# Mutational analysis of a nanobody interface on barstar

The target was barstar, the barnase inhibitor, from Testudinibacter.

Target, numbered sequentially: MEIVLNGDNISCETDFYNELCSQNPDFGFYFGRNLSALKDYIGLLDGYTIKWLNHNRSKNKLMGDYDKIINIFLDRNENILKKELGEHRIINLILC

Starting nanobody, numbered sequentially: EVQLVESGGGVVQPGGSLRLSCVASRIDVSNYQMAWYRQTPGNQRDWLATIFFGDRTVYADSVKGRFTVSRDNAKNTVYLQMNSLRPEDTALYYCRDIGEGYWGQGTLVTVSS

A model of the two together, with the target as the first chain:
């Protein structure tokens, strides 16, 4: 499964969640749309390919929040690898 | 099409060192989460090490402290520095992204006296 994030549409943390949730309905109505909620829900993205187009534009506007979001993905992948949960669960994040 | 070409393998004595290279074409390795794997005959490929964005790294317990993964984005190349090599490190070594990708031919490392 594939999600394409348009970096031109992501100027703040809320924009990121809007882009993400518009393409994955499993996040649902009760998803809190903050970093803590993203950490809790990150497993719903297991096995996805996520292409973040024009990610440098998002990075410049998100400032420190960009790295916090990226690290949530990397923390999940590190856990998958270290605990041998299965290669099929890796979140294939591609920064374009 | 994307190609990943591994090189730098060879024969080395126990305790020795080798540096493997993985040169990519048609992709920019800085945009991917790149990893090294190895395979012995009759076995599945084992994950060894991953280099993430921002050069954050993670290692399998079997190689932690002996192997170091790194990346040179200007050369579009991923490296695996292997130190304190043991006979059980003898294998075909592969690189690719940790999501999905094609396997190359690999580079053979033989550790024997």
């Amino acid at each position: 499964m594939e999600i394409v994030l348009n970096g031109d549409n992501i100027s703040c943390e809320t924009d990121f969640y809007n882009e993400l949730c518009s393409q994955n309905p499993d996040f649902g109505f009760y998803f809190g749309r903050n970093l803590s909620a993203l950490k809790d829900y990150i497993g719903l993205l297991d096995g996805y390919t996520i292409k973040w187009l024009n990610h440098n534009r998002s990075k410049n506007k998100l400032m420190g929040d960009y790295d916090k979001i990226i690290n949530i993905f990397l923390d999940r992948n590190e856990n998958i690898l270290k605990k041998e949960l299965g290669e099929h669960r890796i979140i294939n994040l591609i920064l374009c | 099409e994307v190609q990943l070409v591994e090189s730098g393998g060879g024969v080395v004595q126990p305790g020795g060192s080798l540096r493997l290279s993985c040169v990519a074409s048609r992709i920019d390795v800085s945009n991917y989460q790149m990893a090294w794997y190895r395979q012995t005959p009759g076995n599945q490929r084992d994950w060894l090490a991953t280099i993430f964005f921002g050069d954050r790294t993670v290692y399998a317990d079997s190689v932690k402290g002996r192997f170091t993964v790194s990346r040179d984005n200007a050369k579009n190349t991923v490296y695996l520095q292997m130190n304190s090599l043991r006979p059980e490190d003898t294998a075909l070594y592969y690189c690719r992204d940790i999501g999905e990708g094609y396997w190359g031919q690999g580079t053979l490392v033989t550790v024997s006296s």

Every structure described here, and every gain, loss or tie in binding, was computed rather than measured.

## CDR1 and the base of CDR3

The mutation Q to D at position 33 left a much weaker predicted binder than the reference, the name used here for the best design so far, at this point the starting nanobody. In the reference, Q33 in CDR1 hydrogen-bonded to target N77 and to the backbone of target I91. The mutant could not be placed reliably on the target, so its new contacts are unknown. A likely reason is that D is shorter and negatively charged, a poor stand-in for a neutral amide. The reference was kept.

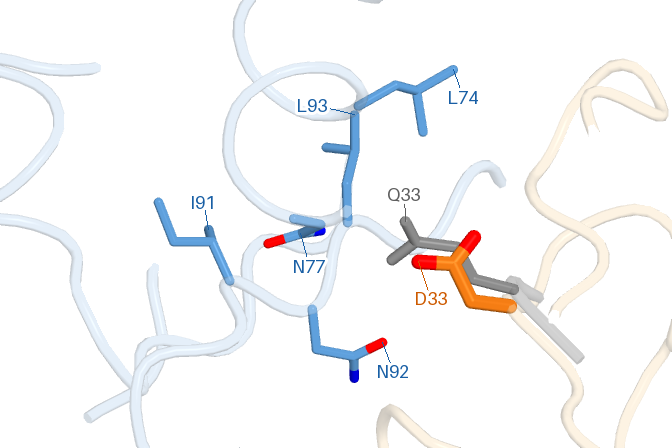
Close-up of Q to D at position 33, with the old side chain in gray, the new one in orange and target residues L74, N77, I91, N92 and L93 in blue. The close-ups each come from a single predicted structure, whose polar contacts are dashed; only those that persist from model to model count as bonds in the text.

If Y to I at position 32 and R to Y at position 96 were introduced together, the prediction was much looser binding. Y32 in CDR1 had packed against target I94, and R96 in CDR3 had formed a salt bridge with target E87. No dependable pose was obtained for the mutant. Y is neutral and could not have replaced the salt bridge, which may have contributed, but the two mutations were not separated. The reference was unchanged.

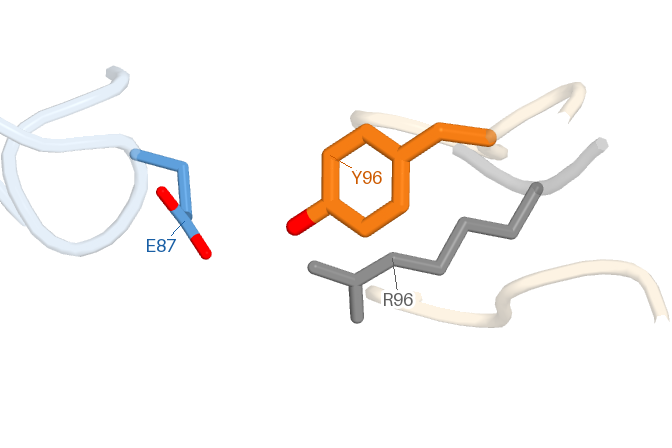
Close-up of R to Y at position 96, with target residue E87.

## CDR2 and its CDR3 neighbors

F to H at position 52 and R to Y at position 56, when placed together in the reference, shifted predicted binding unfavorably and by a wide margin. Both residues sit in CDR2. F52 had packed on target L74, N77 and E78, while R56 had packed on L74 and D75 and formed salt bridges with D75 and E78. The model of the mutant was too uncertain to show what took their place. The loss of positive charge opposite two acidic residues is a plausible cause. The reference stood.

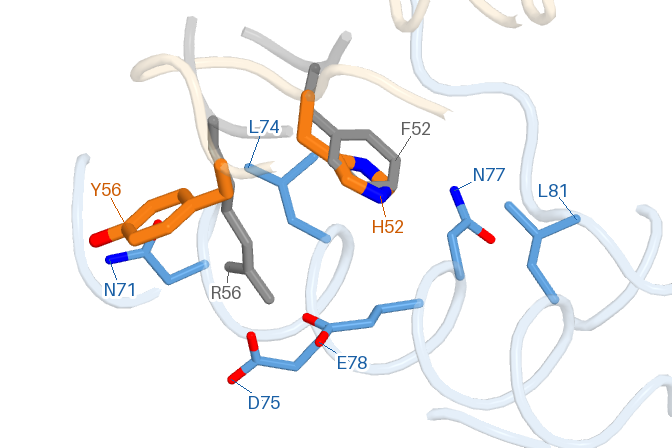
Close-up of F to H at position 52 and R to Y at position 56, with target residues N71, L74, D75, N77, E78 and L81.

R to S at position 56 was then combined with D to T at position 97. Summed up in a word, the predicted effect on binding was worse, and severely so. The same R56 contacts were at stake, whereas D97 in CDR3 had made only slight contact with target N92. The mutant's pose was again unreliable. S is small and uncharged, so it probably could not serve the acidic pair D75 and E78. The reference was retained.

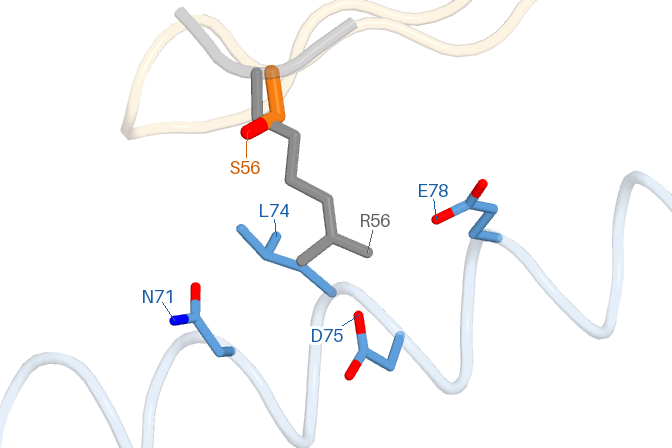
Close-up of R to S at position 56, with target residues N71, L74, D75 and E78.

It was V to K at position 58 and R to N at position 96 that were evaluated next, and the resulting mutant was predicted to be a far looser binder of the target than the reference. V58 in CDR2 had packed on target E78 and K82, and R96 had held its salt bridge with E87. The mutant had no trustworthy placement. One possible reason is that K58 brought a positive charge close to K82, although the change at position 96 may matter as much. The reference did not change.

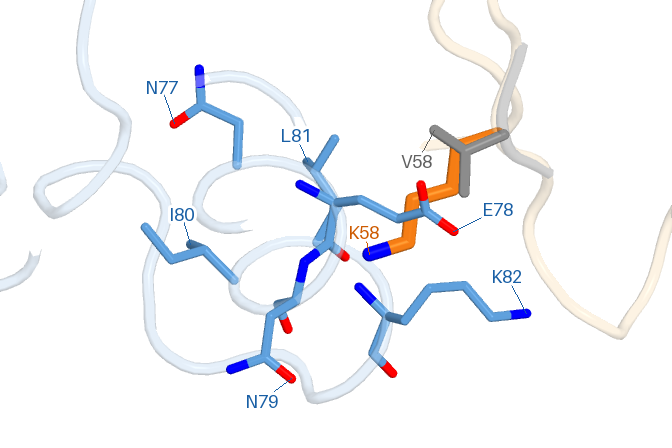
Close-up of V to K at position 58, laid onto the earlier design's pose, with target residues N77, E78, N79, I80, L81 and K82.

F to L at position 53 with D to E at position 97 left a much weaker predicted binder. F53 in CDR2 had packed on target L74, L93 and L95, and L53 still touched all three. At position 97, the slight contact with N92 disappeared. These contacts do not account for so large a drop; the smaller, non-aromatic side chain of L may have filled the greasy patch less well. The reference was kept.

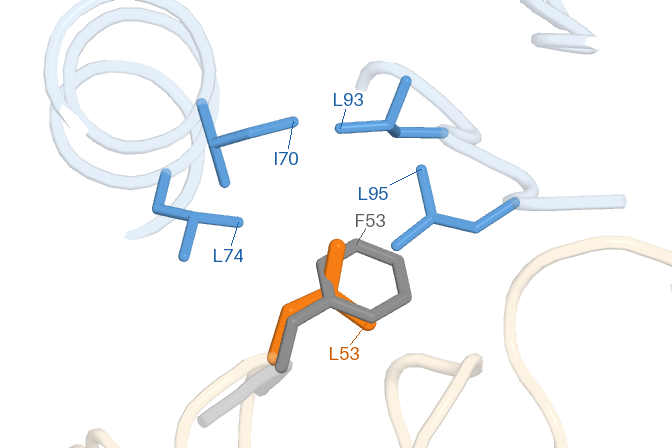
Close-up of F to L at position 53, with target residues I70, L74, L93 and L95.

If T to S at position 50 and F to I at position 53 were introduced, looser binding was predicted, a plain loss rather than a large one. T50 in CDR2 had packed on target L81, and S50 only grazed it. I53 kept L93 and L95 but lost L74, while F52 newly packed on L81. Reduced nonpolar contact probably contributed, though the share of each mutation is unknown. The reference was unchanged.

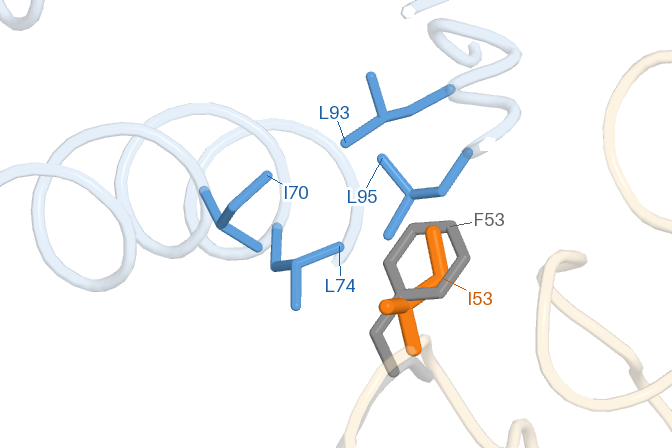
Close-up of F to I at position 53, with target residues I70, L74, L93 and L95.

F to L at position 52 and I to L at position 98, when placed in the reference, shifted predicted binding favorably. L52 kept target N77 and E78 but gave up L74. L98 in CDR3 lost its packing on N77 and made only light contact with I90, N92 and L93. Elsewhere, V58 gained packing on L81 and E100 formed a salt bridge with K51, while R96 lost its salt bridge with E87 and D61 came near the like-charged E84. The new salt bridge may have helped, but the contacts do not settle the matter. This double mutant became the reference.

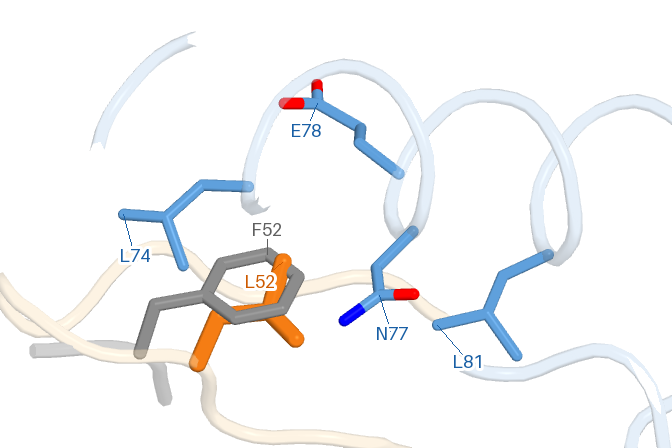
Close-up of F to L at position 52, with target residues L74, N77, E78 and L81.

## Positions 33 and 56, and the CDR3 tip

Q to L at position 33 was paired with R to T at position 56. In a word, the predicted result was worse, by a large margin. Q33 had still bonded to target N77 and the I91 backbone. R56 now hydrogen-bonded to N71, packed on L74 and formed salt bridges with D75 and E78. The mutant yielded no reliable pose. Neither replacement carries the polar or charged group that made those contacts, which probably explains much of the loss. The reference stood.

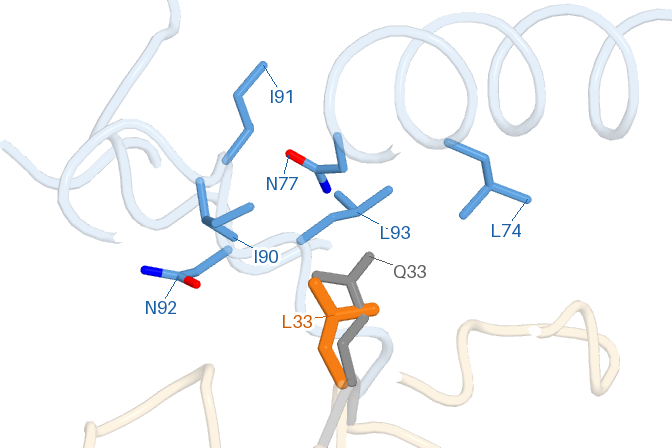
Close-up of Q to L at position 33, with target residues L74, N77, I90, I91, N92 and L93.

It was G to L at position 99 that was evaluated next, alone, and the mutant was predicted to be about as tight a binder as the reference. G99 in CDR3 had lightly touched target T49, N92 and I94; L99 packed on T49 and N92. Q33 gained a hydrogen bond to N92, L52 packed on L74 and F53 on F73. In exchange, N31 lost its backbone hydrogen bond and packing with L95, and Y32 lost I94. These gains and losses may have offset each other. The mutation was not carried forward.

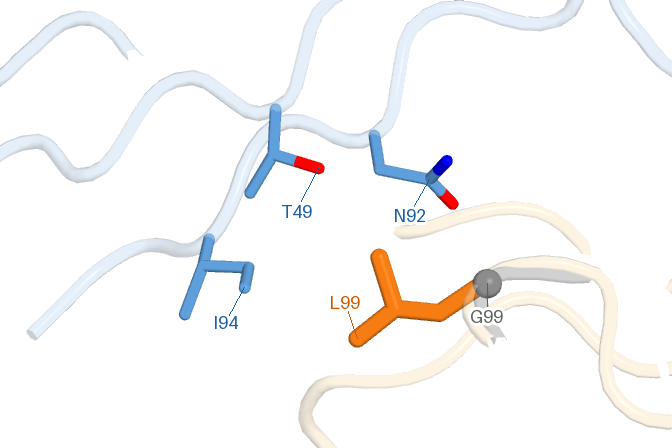
Close-up of G to L at position 99, with the old binder laid onto the new pose and target residues T49, N92 and I94.

R to V at position 56 and G to N at position 99 left a much weaker predicted binder. V56 still packed on target L74 but lost N71, D75 and E78. N99 packed on N92 and hydrogen-bonded to it through its backbone. L52 and F53 gained L74 and F73, while the CDR1 contacts with L95 and I94 were lost. The uncharged V could not form salt bridges, a probable reason for the drop. The reference was retained.

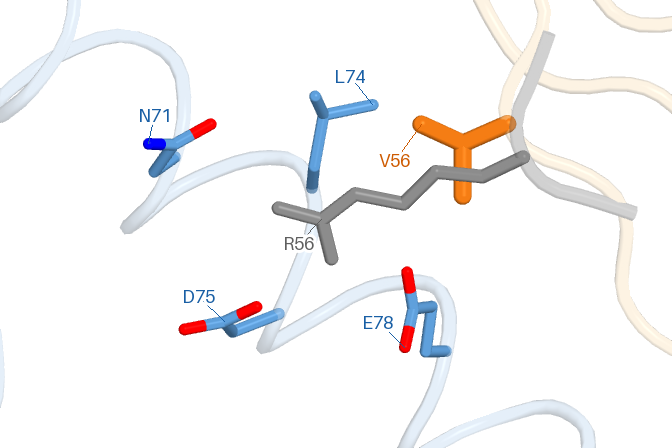
Close-up of R to V at position 56, with target residues N71, L74, D75 and E78.

If T to E at position 50 and V to I at position 58 were introduced, much looser binding was predicted. T50 had packed on target L81, and V58 on E78, L81 and K82. The mutant could not be positioned with confidence. A charged E facing the nonpolar L81 is a plausible problem, but the contribution of I58 cannot be excluded. The reference did not change.

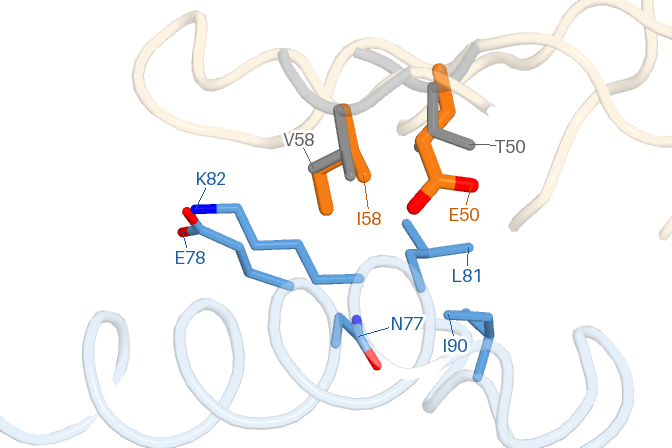
Close-up of T to E at position 50 and V to I at position 58, laid onto the earlier design's pose, with target residues N77, E78, L81, K82 and I90.

L to K at position 98, when placed alone in the reference, shifted predicted binding favorably. L98 had only brushed target I90, N92 and L93. K98 packed on I90 and formed a salt bridge with E87, and framework residue W47 also came to pack on E87. Pairing a positive side chain with this acidic residue probably drove the gain. The mutant became the reference.

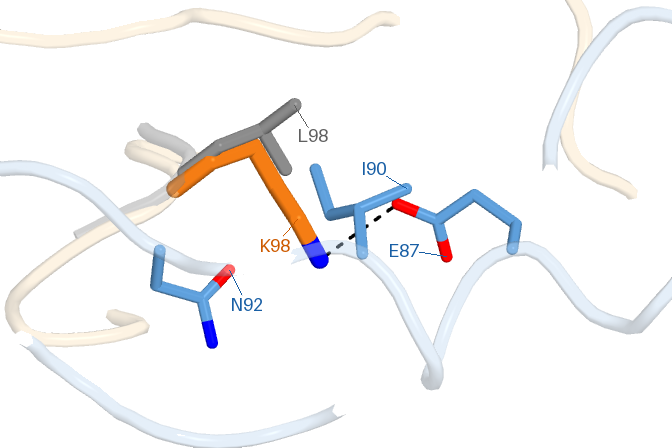
Close-up of L to K at position 98, with target residues E87, I90 and N92.

## CDR2 center and CDR1 edge

L to F at position 52 was combined with G to P at position 99. In a word, the predicted outcome was worse. F52 packed on target L74 and N77 but lost E78, and P99 packed on E87. Y59 and D61 gained contacts with K82, yet Y37 lost its hydrogen bond to E87, W47 its packing there, and T50 its packing on L81. The lost framework contacts may have outweighed the gains, but neither mutation can be singled out. The reference was kept.

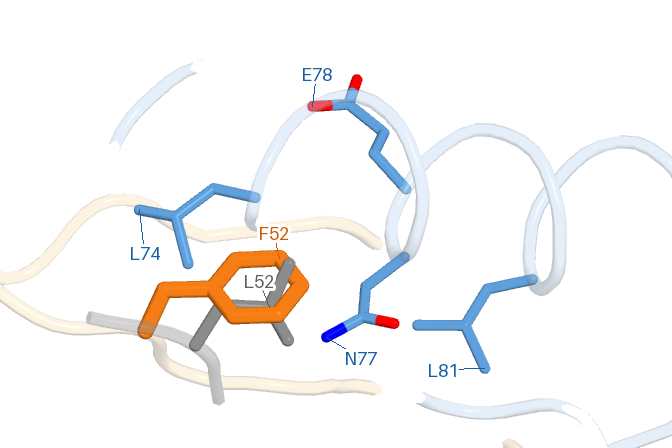
Close-up of L to F at position 52, with target residues L74, N77, E78 and L81.

It was N to S at position 31 and G to M at position 54 that were evaluated next, and the mutant was predicted to be a tighter binder than the reference. S31 kept the backbone-to-backbone hydrogen bond with target L95 and added one from its side chain to the L95 backbone, though N31's packing there was lost. G54 in CDR2 had no steady contact, whereas M54 packed on D67, I70 and L74. The added nonpolar surface of M54 may have helped, but the pair was not separated. It became the reference.

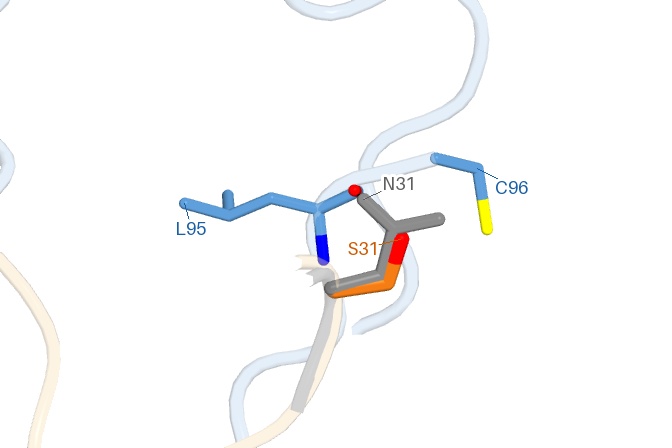
Close-up of N to S at position 31, with target residues L95 and C96.

S to I at position 31 with K to N at position 98 left a much weaker predicted binder. I31 packed on target I94 but lost both hydrogen bonds with L95. N98 kept I90 but lost the salt bridge with E87, and W47 also left E87. In CDR2, new packing on L74, F73 and L95 accompanied the loss of F53 from L95 and M54 from D67. The missing charge at position 98 is a likely contributor. The reference was unchanged.

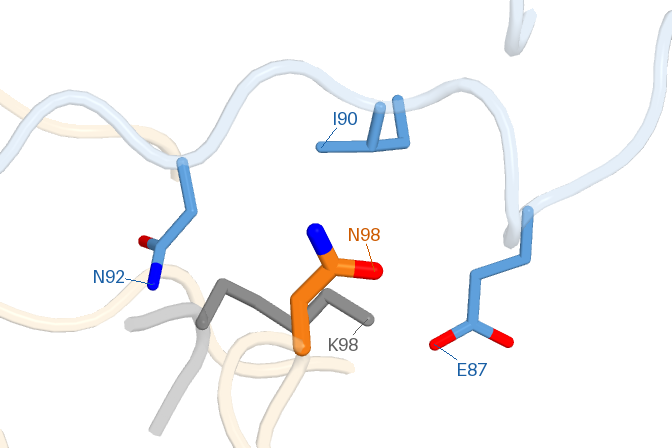
Close-up of K to N at position 98, with target residues E87, I90 and N92.

If R to H at position 56 was introduced alone, much looser binding was predicted. H56 packed on target L74 and hydrogen-bonded to E78, but lost the bond to N71 and the salt bridges with D75 and E78. L52 and F53 gained packing on the helix, while S31 lost its backbone hydrogen bond with L95, W47 lost E87 and M54 lost D67. H is shorter than R and usually uncharged, which probably explains the loss. The reference was retained.

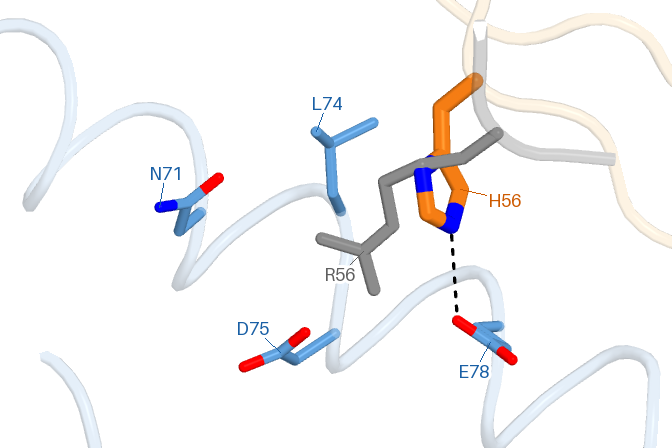
Close-up of R to H at position 56, with target residues N71, L74, D75 and E78.

## The overall best and what barstar favors

The overall best design was the mutant carrying S31, L52, M54 and K98, predicted to bind far more tightly than the starting nanobody.

Final nanobody: EVQLVESGGGVVQPGGSLRLSCVASRIDVSSYQMAWYRQTPGNQRDWLATILFMDRTVYADSVKGRFTVSRDNAKNTVYLQMNSLRPEDTALYYCRDKGEGYWGQGTLVTVSS

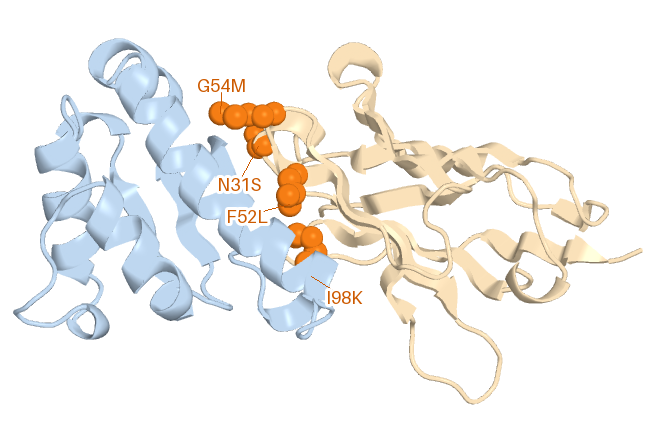
The whole final complex, with the target in pale blue, the binder in pale orange and the side chains that differ from the start as orange spheres.

The predictions favored a binder that matches barstar's acidic helix positions with positive charge. R56 was the clearest case: Y, S, T, V and H all accompanied large predicted losses, and H did so alone. It faces D75 and E78. At position 98, K was favored for E87, with L98 to K isolating the benefit.

Position 33 favored Q, which bonded to N77 and the I91 backbone; D failed alone in the predictions, and L failed alongside a change at R56. Position 53 favored F against L74, L93 and L95, since both smaller replacements coincided with losses, though always with a second mutation. Small T50 and V58 suited the area around L81, and charged replacements there are best avoided, again on paired evidence.

L52, S31 and M54 belong to the best design, but their individual value remains unproven. Position 99 tolerated L without predicted benefit. Overall, the predictions advise against removing charge opposite D75, E78 and E87, or trimming the aromatic contact at position 53.